Designing a minibinder for the ribonuclease VapC

This site on the Actinomycetota ribonuclease VapC poses a mixed chemical problem. Its mostly helical surface sets oily side chains among hydroxyls, charges and exposed backbone, so a binder must cover nonpolar patches without stranding polar groups. All structures and binding changes here are computed predictions, not experimental observations.

Target sequence: MTTLADTSVWIDGLRRDVTWLSTTLAASHTVAYTEPVLMELLIGARSEPERETLRRFVSGGRLLPFDAVADFEGAAAINWVGRRRGITVGKVDCLILAVAQRTDAALATRDRRQAELGRMIGIDIAA

Starting binder, 63 residues: MKEFREKIEKFTNDQLTRVLKIQDRLIDAFESSGDEKSFKESIELLQIHKEVTKEVLEERAKQ

Predicted starting complex, target first:
């Protein structure tokens, strides 16, 4: 089982609870990231040392490559599903959902709304 | 300390092996950051938990 870890998993774990991070990621045989996740992590880093820590740690995981042909349209469709149900999820979060859906990956996320929307579109949410 | 041990005792040997690998990768990432002292507490905690994880695996190997 490949699990795509959302931005919130990497950053909150690294900043607040490295114990939770290590046990959560170990639950999956393969932990993955995607380019939208890496972009958000590097943008949100508070310092160059933290940015380098994130770059080094995350890139050791499996890359699920973002597909510009499929994933922008997939993200738009996912956003519309959320809007019809009153679930507001950000644009980058929708891109991440699109990658997980296309690749049949499970999603690990600390974002309650992203998890709810992911379930609606058939993504396994890693607890 | 007891909370961490209780949590990982429920894990399979494969999961414990992955915990060790992730702990090593985290320590490496923190130590390579250019500001290791900012992550000192995280590194120390990971080293402690790494030893506990090894102990659980060693105990299981004796059975």
């Amino acid at each position: 089982m490949t699990t795509l870890a959302d931005t919130s998993v990497w950053i909150d774990g690294l900043r607040r609870d490295v114990t939770w991070l290590s046990t959560t990621l170990a639950a999956s045989h393969t932990v993955a990231y995607t380019e939208p996740v890496l972009m958000e992590l590097l943008i949100g880093a508070r310092s160059e040392p933290e940015r380098e820590t994130l770059r080094r740690f995350v890139s050791g995981g499996r890359l699920l490559p973002f597909d510009a042909v499929a994933d922008f349209e997939g993200a738009a469709a996912i956003n519309w599903v959320g809007r019809r149900r009153g679930i507001t999820v950000g644009k980058v979060d929708c891109l991440i959902l699109a990658v997980a859906q296309r690749t049949d990956a499970a999603l690990a996320t600390r974002d309650r709304r992203q998890a709810e929307l992911g379930r609606m579109i058939g993504i396994d949410i890693a607890a | 300390m007891k909370e961490f041990r209780e949590k990982i005792e429920k894990f399979t040997n494969d999961q414990l092996t992955r915990v060790l690998k992730i702990q090593d990768r985290l320590i490496d990432a923190f130590e390579s950051s250019g500001d290791e002292k900012s992550f000192k507490e995280s590194i120390e905690l990971l080293q402690i938990h790494k030893e506990v994880t090894k102990e659980v695996l060693e105990e299981r190997a004796k059975q």

Residues belong to the binder unless called the target's. Each trial mutates the working design, the best so far.

1. Would F30→M, replacing a helix 2 ring that lies against target L14, V18 and T53, compromise the binder's hold? Yes, the predicted hold weakens. Methionine only grazes those residues, and the salt bridge from D28 to target R56 disappears. A broad, rigid ring probably fills this patch better than a flexible chain.

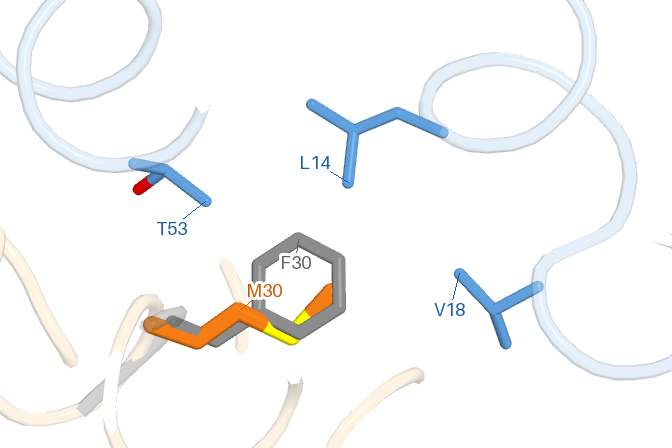
F30→M beside target L14, V18 and T53, with the old side chain gray, the new one orange and target residues blue. Dashes in these pictures mark polar contacts in a single prediction; the description keeps to bonds found in a majority of the models.

2. Is it true that D35→T, at a loop residue touching target P49, would leave binding unaffected? No, predicted binding drops. Threonine makes no lasting contact, and the salt bridge from D28 to target R56 goes. S33 gains contact with target E52 and hydrogen bonding to target T53, suggesting that the loop rearranges at a net cost.

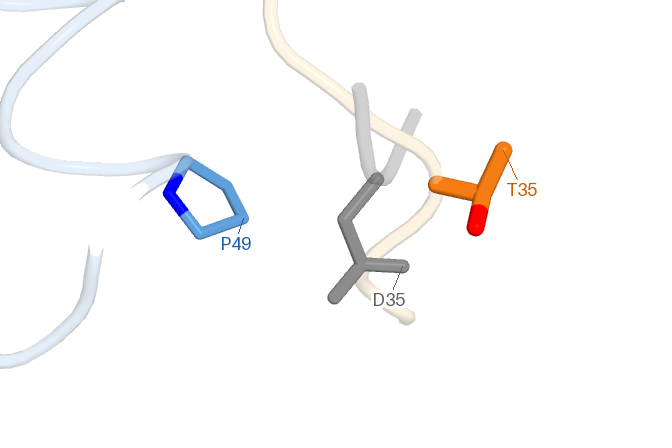
D35→T near target P49.

3. Should R18→G be avoided, given that this helix 2 arginine hydrogen-bonds to the backbone of target A26 and S28 and touches target H29? Yes, predicted binding drops sharply, and the binder cannot be placed reliably. Glycine has no side chain to reach that backbone and may also loosen the helix.

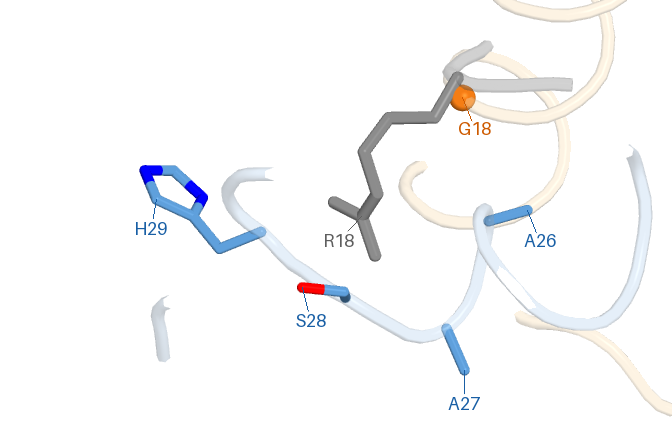
R18→G with target A26, A27, S28 and H29.

4. F4 and H49 touch target T19, H49 through a hydrogen bond; R18 bonds to target backbone, and Q23 brushes target S22. Would you expect F4→H/R18→H/Q23→N/H49→I to destabilise the complex? Yes, the modelled complex is greatly destabilised, with no dependable arrangement. Histidine lacks arginine's reach and isoleucine cannot hydrogen-bond through its side chain, but no single mutation can be blamed.

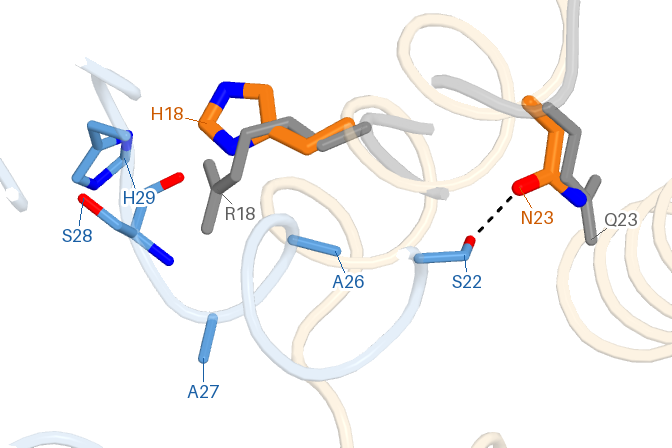
R18→H and Q23→N with target S22, A26, A27, S28 and H29.

5. F4 meets target T19, L26 target L21 and F57, S32 target R56, and L46 target V18. Does F4→L/L26→K/S32→E/L46→Y sacrifice binding strength? Yes, a great deal of predicted strength is lost, and the binder's placement becomes uncertain. Putting lysine's charge against oily residues is one plausible cause among these mutations.

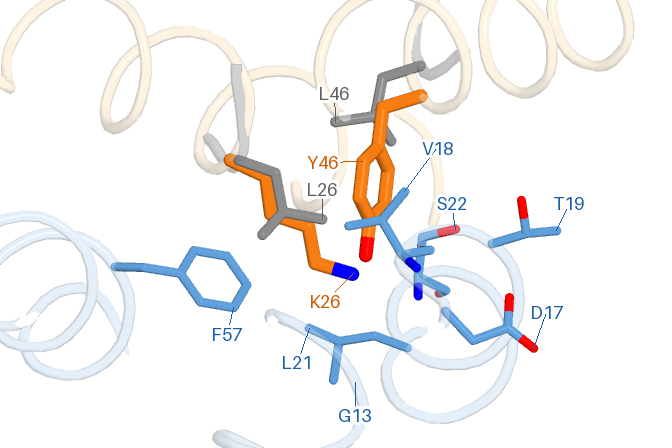
L26→K and L46→Y overlaid on the earlier design's pose, near target V18, L21 and F57.

6. On helix 2, R25 hydrogen-bonds to the backbone of target F57 and rests against target F57 and G60. Would R25→M compromise the hold? Yes, the predicted hold weakens severely, and no trustworthy binding mode emerges. Methionine keeps much of the length but cannot donate a side-chain hydrogen bond, so arginine's polar tip probably matters.

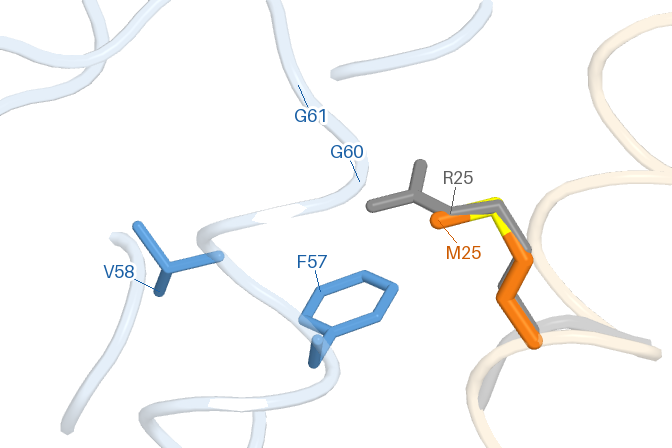
R25→M with target F57, V58, G60 and G61.

7. Is it true that V19→L, at a helix 2 residue touching target A26, would leave binding unaffected? No, predicted binding rises. Leucine keeps that contact and extends to target S22 and T23. Its reach and better helix propensity probably outweigh losing the F39 contact with target P49 and the H49 hydrogen bond to target T19. V19→L enters the working design.

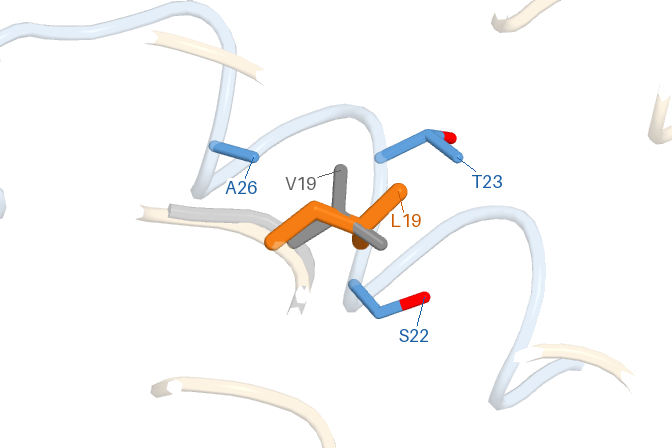
V19→L with target S22, T23 and A26.

8. K7 hydrogen-bonds to target T23, which F11 also touches, while S33 and D35 meet target P49. Should K7→L/F11→S/S33→F/D35→Y be avoided? Yes, predicted binding falls steeply. L7 loses the hydrogen bond and S11 loses contact. F33 reaches target P49, E52 and T53, Y35 meets target E50, and S32 bonds to target R56, but A29 leaves the surface. The bulkier loop may prop helix 2 away, though the effects cannot be separated.

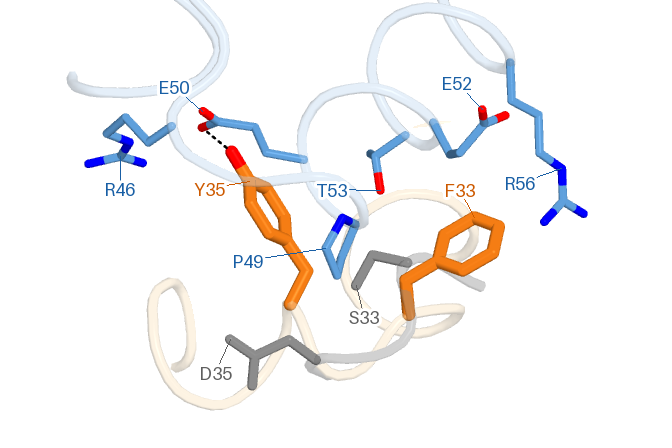
S33→F and D35→Y near target P49, E50, E52 and T53.

9. Would you expect R25→I, replacing the arginine bonded to target F57's backbone, to destabilise the complex? Yes, the predicted destabilisation is large. Isoleucine still touches target F57 but gives up the hydrogen bond and target G60, while A29 and S32 lose target R56 and A29 also loses target F57. As with methionine, nonpolar contact alone seems insufficient.

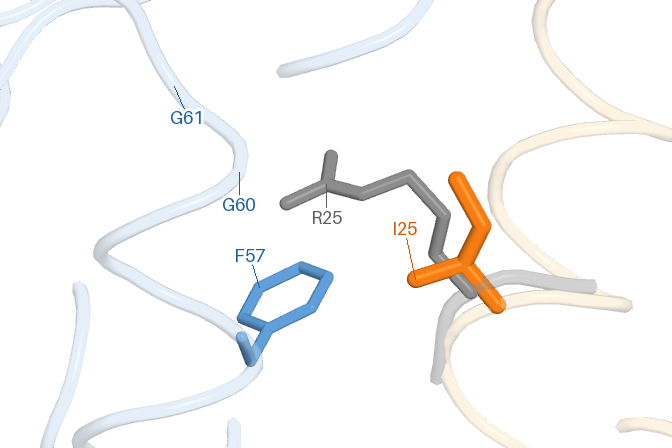
R25→I with target F57, G60 and G61.

10. Does A29→G, removing a helix 2 methyl group nestled against target T53, R56 and F57, sacrifice strength? Yes, predicted strength falls. Glycine hardly reaches target T53 and F57, and neighbouring R25, S32 and S33 shed contacts too. The methyl probably fills a small gap while keeping the helix firm.

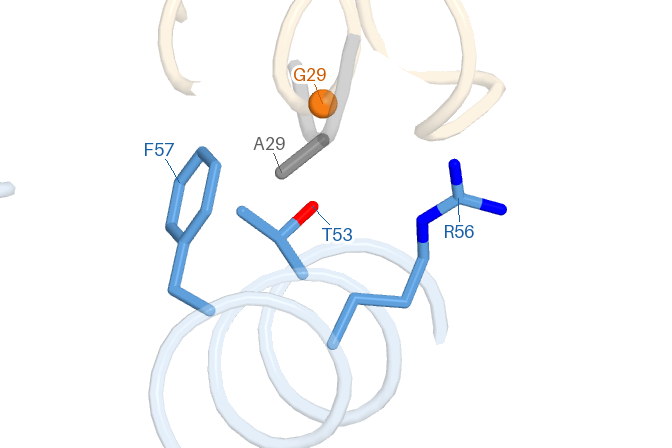
A29→G with target T53, R56 and F57.

11. F11 touches target T23; I22 sits among target S22, L25, A26 and F57; L26 meets target F57; and S33 meets target P49. Would F11→L/I22→V/L26→A/S33→E compromise the hold? Yes, the modelled hold is far weaker, with no reliable placement. Shrinking several nonpolar side chains together may hollow out the interface, although the added charge could contribute.

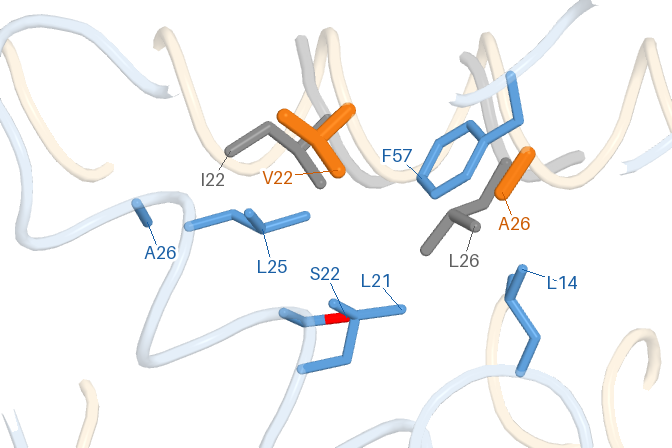
I22→V and L26→A near target L21, S22, L25, A26 and F57.

12. Is it true that L45→T, at a helix 3 residue that just skims target V18 and T19, would leave binding unaffected? Yes, predicted binding is essentially unchanged. Threonine skims the same residues, suggesting that this rim position contributes little. The working design keeps leucine.

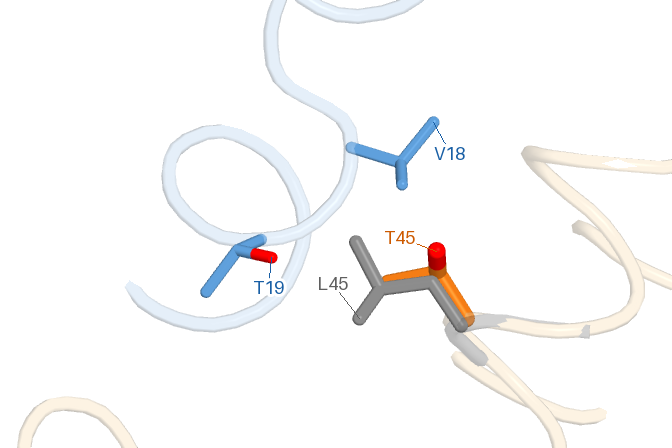
L45→T with target V18 and T19.

13. F11 rests on target T23, while I22, L26 and A29 surround target F57. Should F11→Q/I22→V/L26→V/A29→L be avoided? Yes, predicted binding is much poorer, and the complex has no convincing geometry. The valines may leave gaps while leucine crowds alanine's niche, but neither effect is isolated.

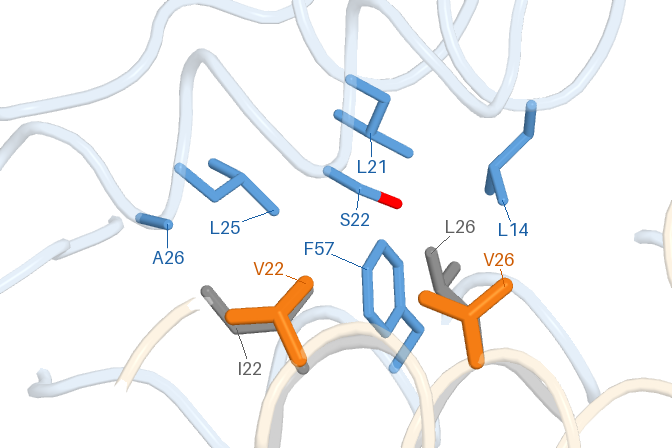
I22→V and L26→V near target L21, S22, L25, A26 and F57.

14. R18 and R25 bond to target backbone, while L19 and I22 cover target S22 and A26. Would you expect R18→K/L19→K/I22→Y/R25→K to destabilise the complex? Yes, predicted stability plunges, and the binder finds no clear position. Lysine preserves arginine's charge but not its flat array of hydrogen-bond donors. Charge at 19 or bulk at 22 could equally be responsible.

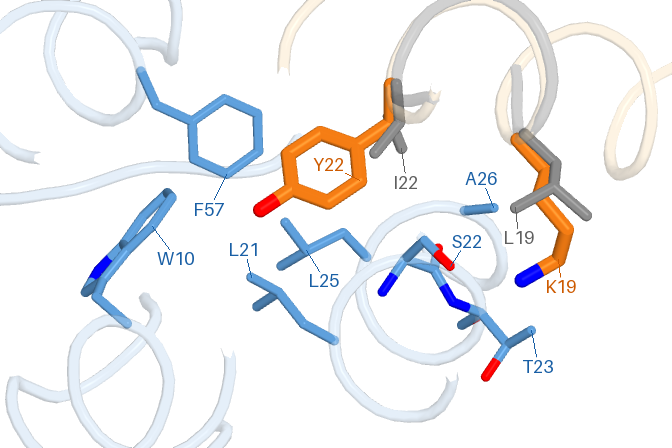
I22→Y and L19→K overlaid on the earlier design's pose, near target S22, T23, L25, A26 and F57.

15. Besides the backbone bonds of R18 and R25, the binder sets L26 against target F57 and L46 against target V18. Does R18→Q/R25→S/L26→Y/L46→V sacrifice strength? Yes, the predicted loss is large. Q18 touches target A26 and H29 without the backbone bonds. S25 keeps the bond to target F57 but loses target G60, and V46 still meets target V18. Y26 spreads to target L14 and V18, perhaps displacing F30, which loses target V18; S32 and D35 also lose contacts. The blame cannot be apportioned.

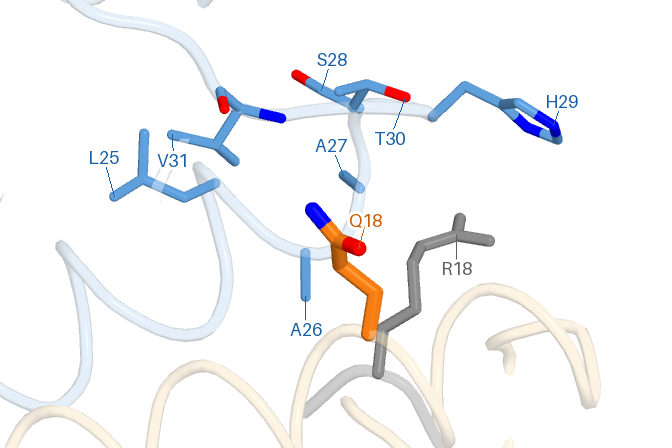
R18→Q near target A26, A27, S28 and H29.

16. Would L45→F, enlarging the residue that skims target V18 and T19, compromise the hold? Yes, the predicted hold loosens. The ring finds no consistent partner, and A29 loses target R56, although H49 regains its hydrogen bond to target T19. These contacts do not clearly explain the drop; since threonine is tolerated, bulk may be the trouble.

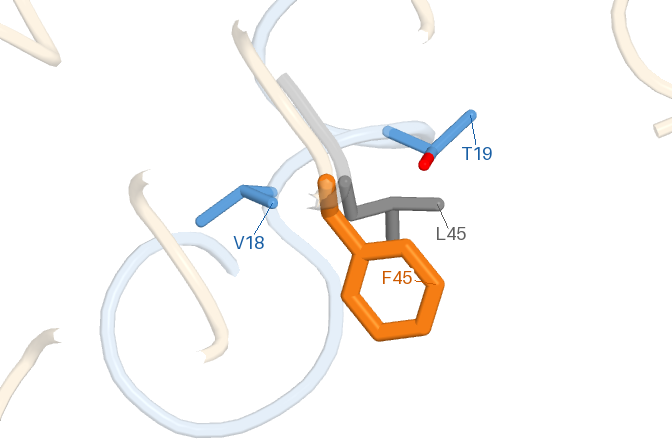
L45→F with target V18 and T19.

17. Is it true that R25→H, at the arginine spanning target F57 and G60, would leave binding unaffected? No, predicted binding drops. Histidine touches target F57 without the backbone bond, the D28 salt bridge to target R56 breaks, and A29 loses target T53 and R56. Though polar, histidine is probably too short to stand in for arginine.

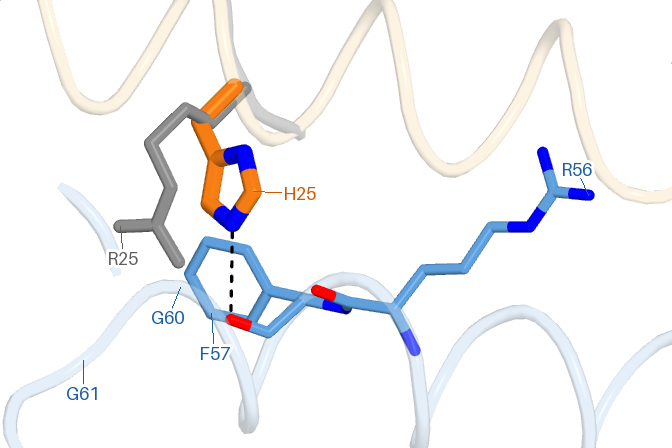
R25→H with target R56, F57, G60 and G61.

18. Should S42→K, at a helix 3 serine touching target V18, be avoided? No, it boosts predicted binding. Lysine keeps that contact and hydrogen-bonds to the backbone of target L14 and R15. Its long chain probably lets it lie along the valine while delivering an amino group to exposed carbonyls. S42→K joins the working design.

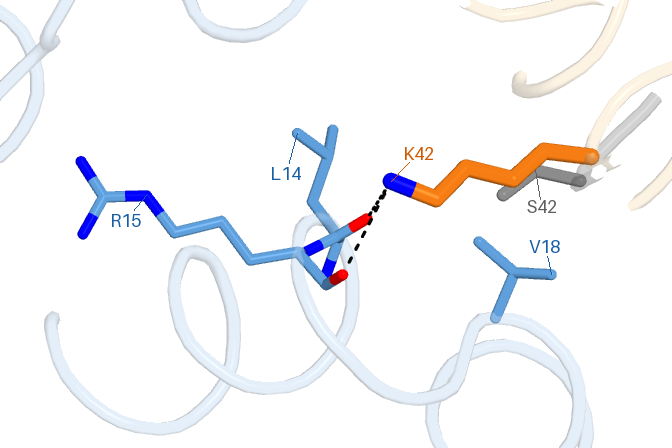
S42→K with target L14, R15 and V18.

19. K7 hydrogen-bonds to target T23 and Q15 to target A27's backbone, while L46 touches target V18 and H49 target T19. Would you expect K7→Q/Q15→M/L46→V/H49→E to destabilise the complex? No, the complex is predicted to be stabilised. Q7 keeps its hydrogen bond, M15 touches target A27 without one, V46 retains target V18, and E49 hydrogen-bonds to target T19. That bond may help, but credit belongs to the set, and all four mutations are kept.

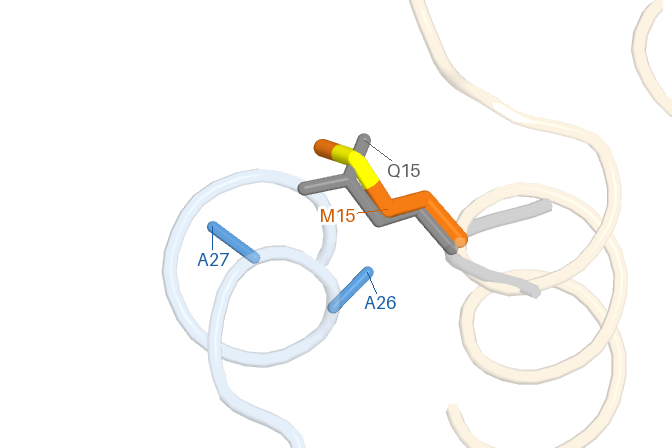
Q15→M with target A26 and A27.

The best design overall combines K7→Q/Q15→M/V19→L/S42→K/L46→V/H49→E. Its interface is modelled with confidence, and it is predicted to bind far better than the starting binder.

Final sequence: MKEFREQIEKFTNDMLTRLLKIQDRLIDAFESSGDEKSFKEKIELVQIEKEVTKEVLEERAKQ

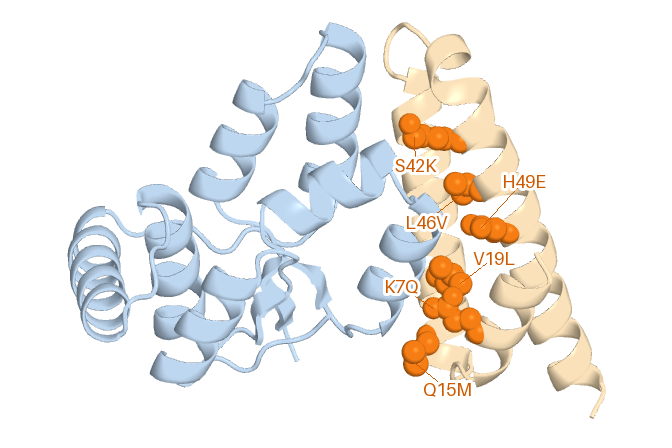
The whole final complex, with the target pale blue, the binder pale orange and side chains that differ from the start as orange spheres.

The predictions favor a closely fitted nonpolar face on helix 2: leucine at 19 against target S22, T23 and A26, alanine at 29 beside target T53 and F57, and phenylalanine at 30 over target L14, V18 and T53. I22 and L26 complete this face around target F57, though they change only in combination with other mutations.

Around that face, the predictions favor long hydrogen-bond donors that reach target backbone: arginine at 18 for target A26 and S28, arginine at 25 for target F57, and lysine at 42 for target R15. Aspartate is preferred to threonine at 35, and the best design retains the D28 salt bridge to target R56. Polar partners for target T23 and T19, as at Q7 and E49, also suit it, without being tested alone. The models argue against replacing either arginine, glycine at 29, methionine at 30, a bulky ring at 45, and remodelling several central helix 2 contacts at once.